Q: A loop tryptophan marks this site on the target, a DUF4262 domain-containing protein from Micromonosporaceae. The target reads: MRPERKALSHRTEGEPVTAGHQETGLGQIGDAIRRSGVYLQFVPQPTPLEACWYTIGLTGHGHPELILFGLPPDISRPVLRAVADEVIAGRRAFAPGQRADDVIEGHQVQFVAVTEPDRHLPVAAQFYAGTGAAVEALQIVWPDRYHRWPWEPGTRVEDMPVLGRPVSSA

The starting 71-residue minibinder reads: GIPELTERVEELLGEVAAVDPEMGRLYREDVEPKFRELHYFQTRVIPLSPRVVERLLEFIIEELEDWIAAQ

A model of the two together, with the target as the first chain:
Amino acid sequence: MRPERKALSHRTEGEPVTAGHQETGLGQIGDAIRRSGVYLQFVPQPTPLEACWYTIGLTGHGHPELILFGLPPDISRPVLRAVADEVIAGRRAFAPGQRADDVIEGHQVQFVAVTEPDRHLPVAAQFYAGTGAAVEALQIVWPDRYHRWPWEPGTRVEDMPVLGRPVSSA
Amino acid sequence: GIPELTERVEELLGEVAAVDPEMGRLYREDVEPKFRELHYFQTRVIPLSPRVVERLLEFIIEELEDWIAAQ
Repeated sequence: MRPERKALSHRTEGEPVTAGHQETGLGQIGDAIRRSGVYLQFVPQPTPLEACWYTIGLTGHGHPELILFGLPPDISRPVLRAVADEVIAGRRAFAPGQRADDVIEGHQVQFVAVTEPDRHLPVAAQFYAGTGAAVEALQIVWPDRYHRWPWEPGTRVEDMPVLGRPVSSA
Repeated sequence: GIPELTERVEELLGEVAAVDPEMGRLYREDVEPKFRELHYFQTRVIPLSPRVVERLLEFIIEELEDWIAAQ
């Protein structure tokens, strides 16, 4: 929520709207990508762990889009921005099954290939429709503070969707 | 770093209040819940990395700077 007295406040990419509707044109998405490298799309859901944010723009860098569940907007945006910026700058590329320990202090996150990305990132699919680029996506899966993944017994994040199959260690 | 960005947020809130005391109050009321949510995450949910915390502070700074520049 932004404080306003009648002046228009600065509006960044993908901020939540009250009714769960988003009226975001493809031009606005394109402008955000040109300005900052990626647009951040919100998908409201009935429960906090099912709500998600995803990127639109990493496809243009030859990289899967990133999708993240379960974090509030003021946390999700900085997380996605930080990870996406590494990709945009060419400093990192992430792959299915990969873990990273520099997103959450003292914890690993896991990148999970999203099955049916057109279903789960429909605005990204629409943005790239007709370009010949297939949209791929990686979910950033974060553990609870006791290092338990959503699929592990006793986890505090049991209800977080996992949109693909995590890669098991050999 | 985080201390410098935190200090910058406070400086900018002061600059907003100097231009328009009511907007200074409103922006403090907007920013304060974000810091409470960050503290809640760091202590109760999952600790965000310094890089992510810096990005959060940078979003706040950008909004404040944009408002000041539009005056």

How far can I trust what follows?

A: The structures and binding effects, however reasonable, are computed and not measured. Each step edits the template, meaning the best binder so far, and is compared with it.

Q: Judge the Asp20→Glu variant: does binding drop?

A: No, predicted binding holds steady. This loop residue loses its salt bridge to target Arg5, while binder Asp66 gains one to target Arg11. The template keeps Asp20.

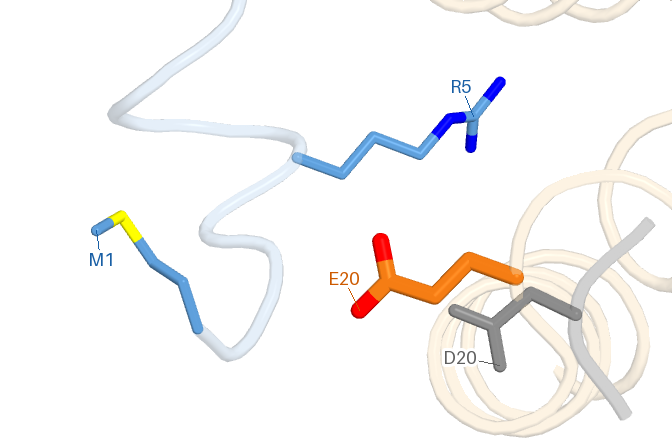
Asp20→Glu is shown with the old side chain gray, the new one orange, and target Met1 and Arg5 blue. Each close-up shows one of several predicted models, with close polar atoms joined by dashes; a bond that most other predictions lack is treated as absent in the text.

Q: Does Leu56→Phe improve complementarity at the interface?

A: Yes, modelled binding improves greatly. In helix 3, leucine rests against target Pro78; phenylalanine also reaches target Asp74, and binder Arg55 now meets target Ala82. The broad ring probably covers the target helix better. Phe56 enters the template.

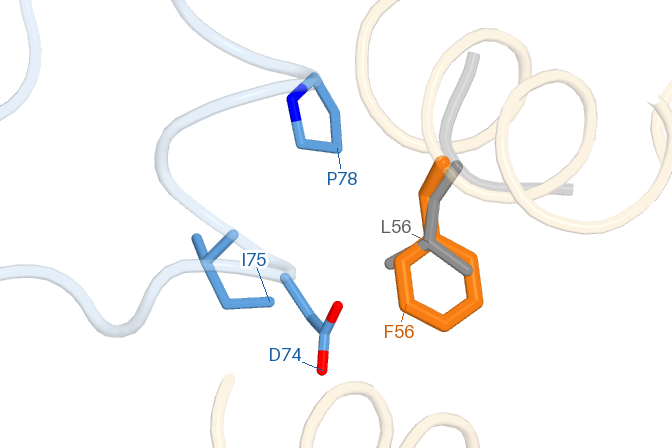
Leu56→Phe appears beside target Asp74, Ile75 and Pro78.

Q: What's the verdict on Glu63→Asp?

A: Neutral, with predicted binding about the same. Neither acid holds a lasting contact from this helix 3 position. Binder Arg44 loses a backbone hydrogen bond with target Arg145, at no apparent cost. Glu63 stays.

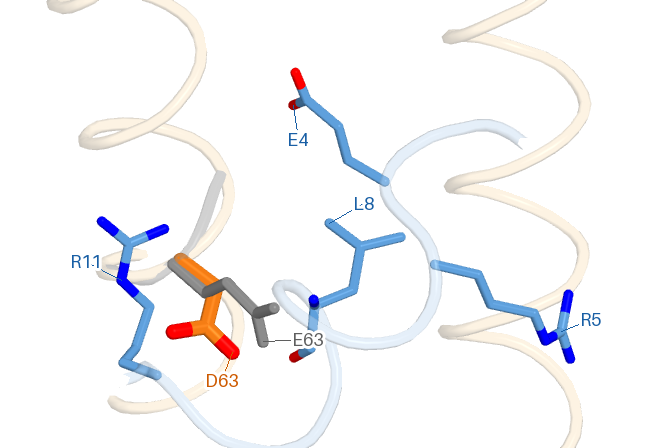
Glu63→Asp is drawn with target Glu4, Arg5, Leu8 and Arg11.

Q: Briefly: Phe56→Ser and binding?

A: Impairs it severely in the prediction. The binder cannot be placed reliably, so its contacts are unknown. Small, polar serine presumably cannot replace the ring against target Asp74 and Pro78. Phe56 remains.

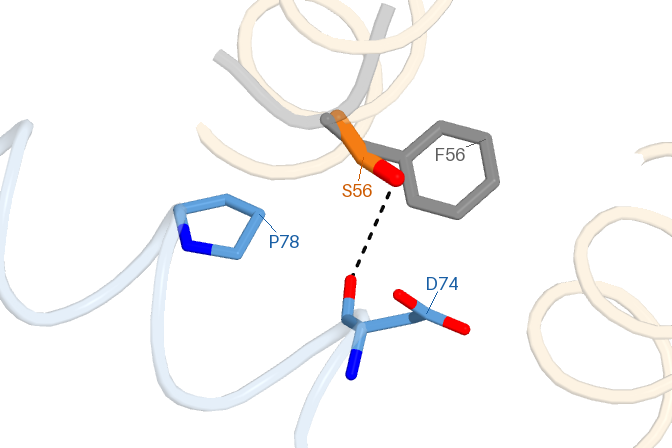
Phe56→Ser is shown with target Asp74 and Pro78.

Q: Report the expected outcome of Ile46→Tyr relative to the template.

A: Likely comparable. In the binder's loop, tyrosine preserves isoleucine's contacts with target Ile104 and Trp142, reaches target Asp144 and hydrogen-bonds to the backbone of target Pro143. Binder Arg44 loses its backbone bond with target Arg145. The extra contacts bring no net gain, so Ile46 stays.

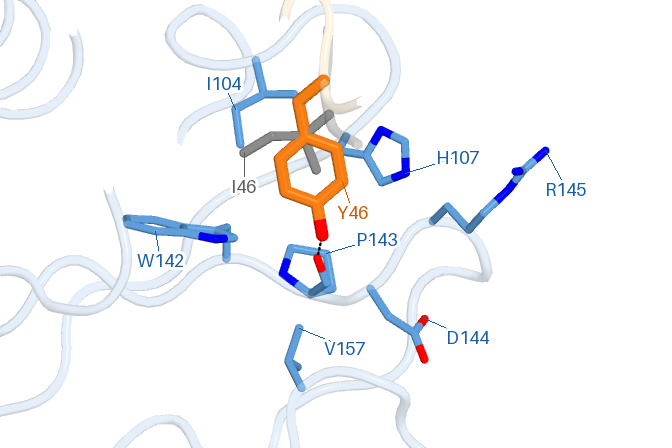
Ile46→Tyr appears among target Ile104, Trp142, Pro143 and Asp144.

Q: Judge Leu26→Ala: does binding drop?

A: No, it holds in the prediction. Trimming this helix 2 side chain removes its contact with target Pro3, which therefore seems dispensable. The template keeps Leu26.

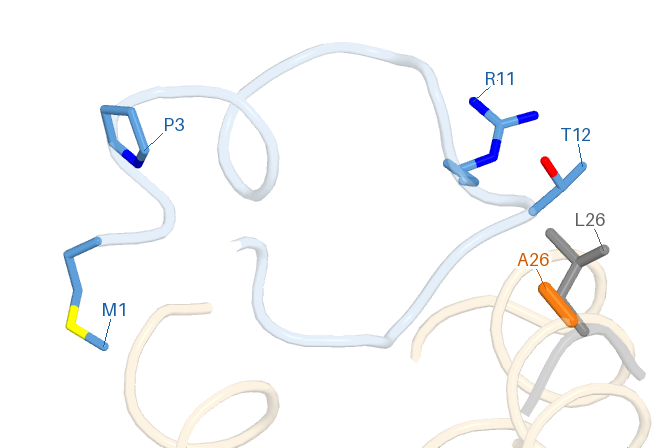
Leu26→Ala is drawn with target Met1, Pro3, Arg11 and Thr12.

Q: Does Arg55→Val improve the fit?

A: Yes, computed binding improves. From helix 3, valine still touches target Pro78, Arg81 and Ala82. The salt bridge to target Asp85 passes to binder Arg51, which leaves target Ala82. A compact nonpolar group apparently suffices here while a neighbour supplies the charge. Val55 is carried forward.

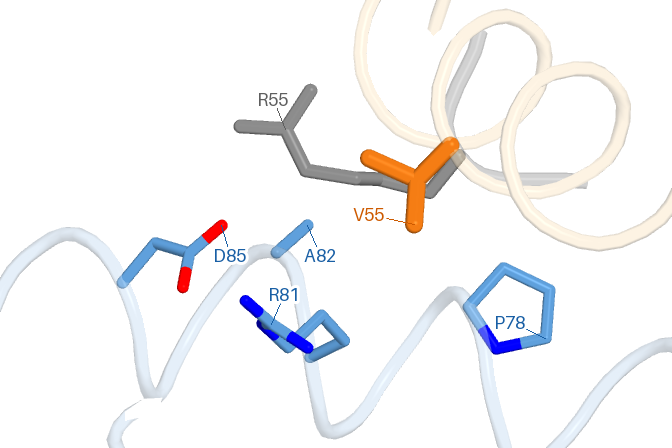
Arg55→Val faces target Pro78, Arg81, Ala82 and Asp85.

Q: What's the verdict on Val52→Trp?

A: Unfavourable, with much weaker predicted binding. This helix 3 residue still meets target Pro78 and Val79, but trades target Val103 for Glu105, and the binder shifts. Despite new contacts with target Trp142 and Arg145, binder Pro47 loses its backbone hydrogen bond to target Glu105, and binder Phe41 leaves target Ile75. The indole is probably too bulky. Val52 stays.

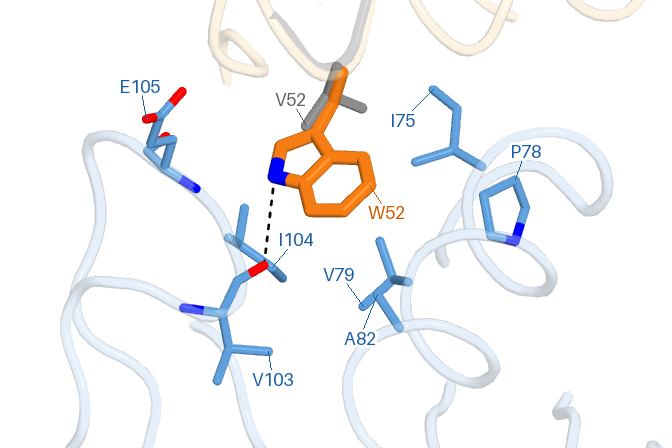
Val52→Trp is shown near target Pro78, Val79, Val103 and Glu105, with the old binder overlaid on the new pose.

Q: Briefly: Pro33→Arg/Phe41→Val and binding?

A: The pair is predicted to improve it. Both sit in helix 2. Arg33 forms a salt bridge with target Asp74, where proline has no stable contact, and binder Lys34 loses its own bridge to that acid. Val41 keeps target Pro72 and Ile75 but gives up Leu71. Binder Leu38, Val45 and Ile46 gain target Ile75, Trp142 and His107, respectively. Charge pairing or closer seating may help, but neither edit can be credited alone. Both join the template.

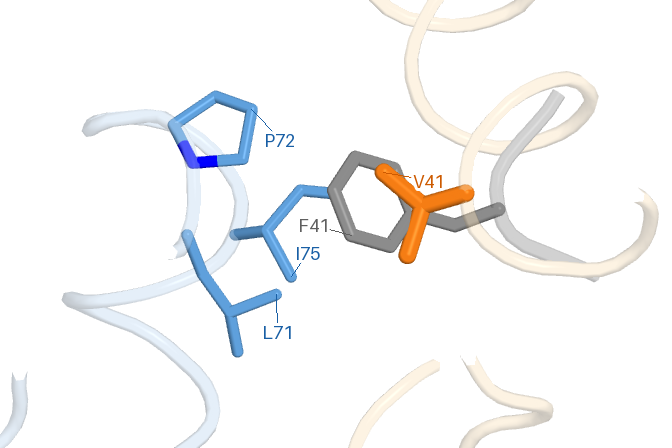
Phe41→Val appears beside target Leu71, Pro72 and Ile75.

Q: Report the expected outcome of Lys34→Ile/Glu37→Asp.

A: Binding is expected to fall far below the template's. In helix 2, Ile34 still touches target Asp74 but offers no positive charge. Asp37 remains near that same acid and exchanges target Pro72 for Ile75. The binder shifts, rearranging its contacts along the target helix. Less well balanced repulsion is one possible cause, though the edits cannot be separated. Neither is kept.

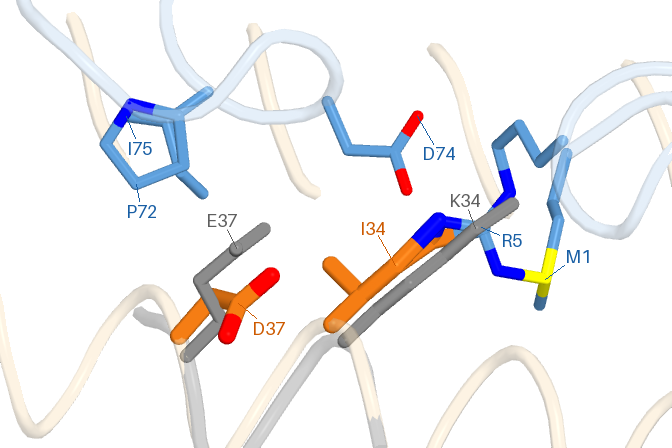
Lys34→Ile/Glu37→Asp is drawn with target Pro72, Asp74 and Ile75.

Q: Judge Thr6→Val: does binding drop?

A: No, modelled binding stays level. Neither side chain engages the target from this position in helix 1. Thr6 remains.

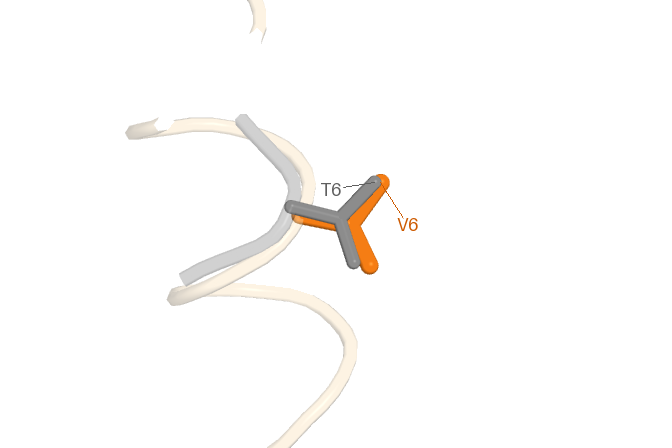
Thr6→Val is shown with no target residue near enough to draw.

Q: Does Met23→Phe improve complementarity?

A: No, predicted binding is essentially unchanged. Methionine in helix 2 only grazes target Ala7, and the ring finds no lasting partner. Met23 stays.

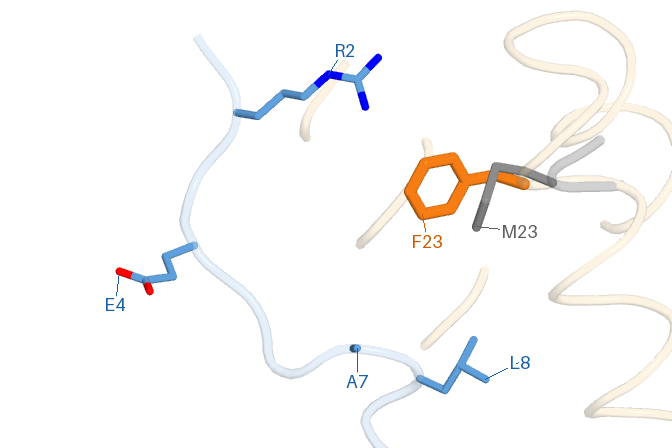
Met23→Phe appears with target Arg2, Glu4, Ala7 and Leu8.

Q: What's the verdict on Ile46→Ser?

A: Unfavourable, with far weaker computed binding. Serine keeps target Ile104 and His107 and adds hydrogen bonds to His107 and the target's Glu105 backbone, but loses target Trp142. In the same binder loop, Pro47 leaves target His107 and Leu48 leaves target Ile75. Since isoleucine and tyrosine both reach the tryptophan and fare alike, nonpolar coverage probably matters more than added hydrogen bonds. Ile46 is retained.

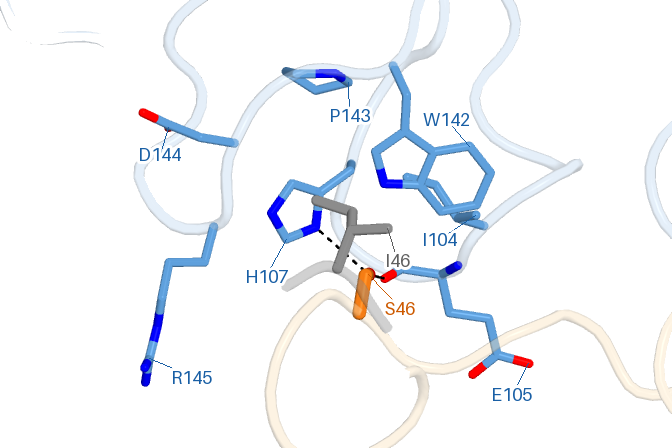
Ile46→Ser is drawn among target Ile104, Glu105, His107 and Trp142.

Q: Briefly: Phe59→Tyr and binding?

A: No appreciable effect is predicted. Either ring in helix 3 lies against target Arg77, Pro78 and Arg81, and the hydroxyl seems to add nothing. Phe59 stays.

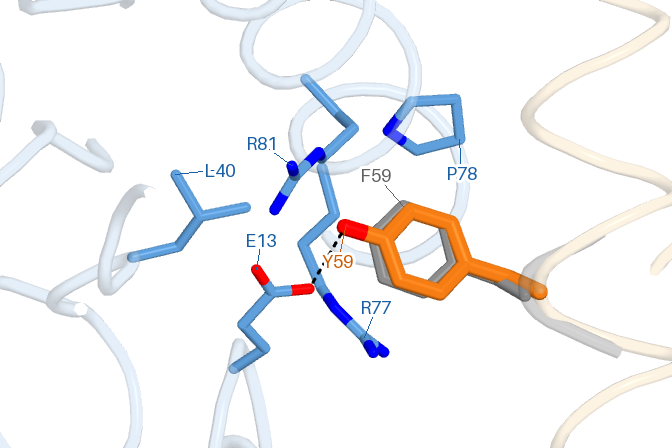
Phe59→Tyr faces target Arg77, Pro78 and Arg81.

Q: Report the expected outcome of Phe56→Asn.

A: Likely impaired relative to the template. Asparagine keeps target Pro78 and hydrogen-bonds to the backbone of target Asp74, but loses the ring's packing against Asp74 and neighbouring Ile75. As with serine here, a polar group seems a poor substitute for a broad hydrophobic face. Phe56 remains.

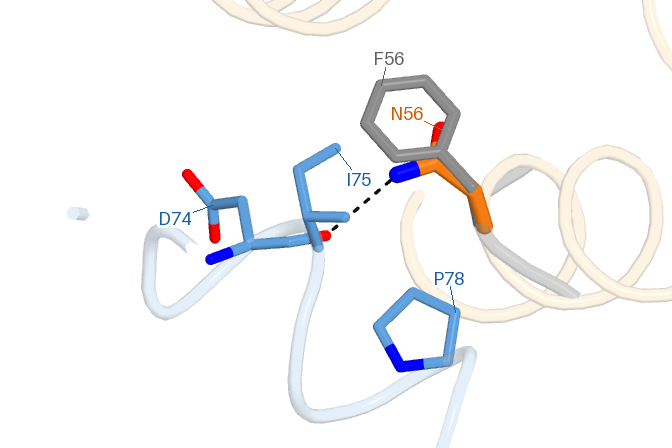
Phe56→Asn appears beside target Asp74, Ile75 and Pro78.

Q: Judge Glu22→Ser: does binding drop?

A: No, it is predicted to hold steady. This helix 2 position has no persistent target contact in either template or variant. Glu22 stays.

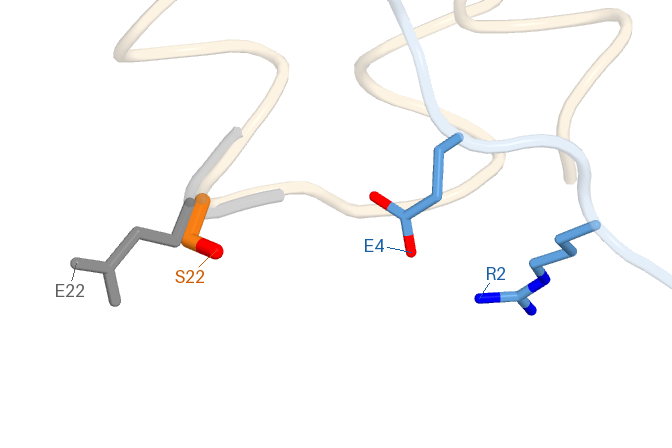
Glu22→Ser is shown with target Arg2 and Glu4.

Q: Which design ranks best overall?

A: The one carrying Pro33→Arg/Phe41→Val/Arg55→Val/Leu56→Phe. Its interface is confidently modelled, and its predicted binding is far better than the start's. It reads: GIPELTERVEELLGEVAAVDPEMGRLYREDVERKFRELHYVQTRVIPLSPRVVEVFLEFIIEELEDWIAAQ

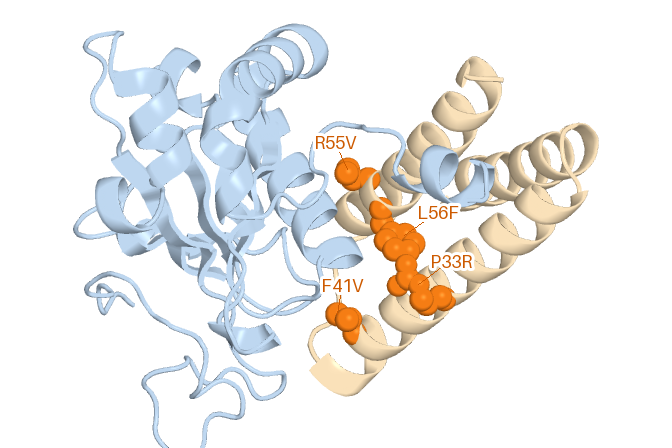
The final complex shows the target in pale blue, the binder in pale orange, and side chains that differ from the start as orange spheres.

Q: What does this target want from a binder?

A: The predictions favour nonpolar coverage of the target helix around Ile75 and Pro78. On the binder, that means phenylalanine at 56, compact valines at 52 and 55, and either phenylalanine or tyrosine at 59. Binder position 46 does best with a largely hydrophobic side chain reaching target Ile104 and Trp142, while binder Pro47 and Ser49 make backbone hydrogen bonds with target Glu105 and Val103. Binder Arg33, beside target Asp74, is favoured together with Val41.

The predictions argue against small polar residues at binder positions 46 and 56, tryptophan's bulk at 52, and the Lys34→Ile/Glu37→Asp pair. The edits at binder positions 6, 20, 22, 23, 26 and 63, outside this central patch, make little predicted difference.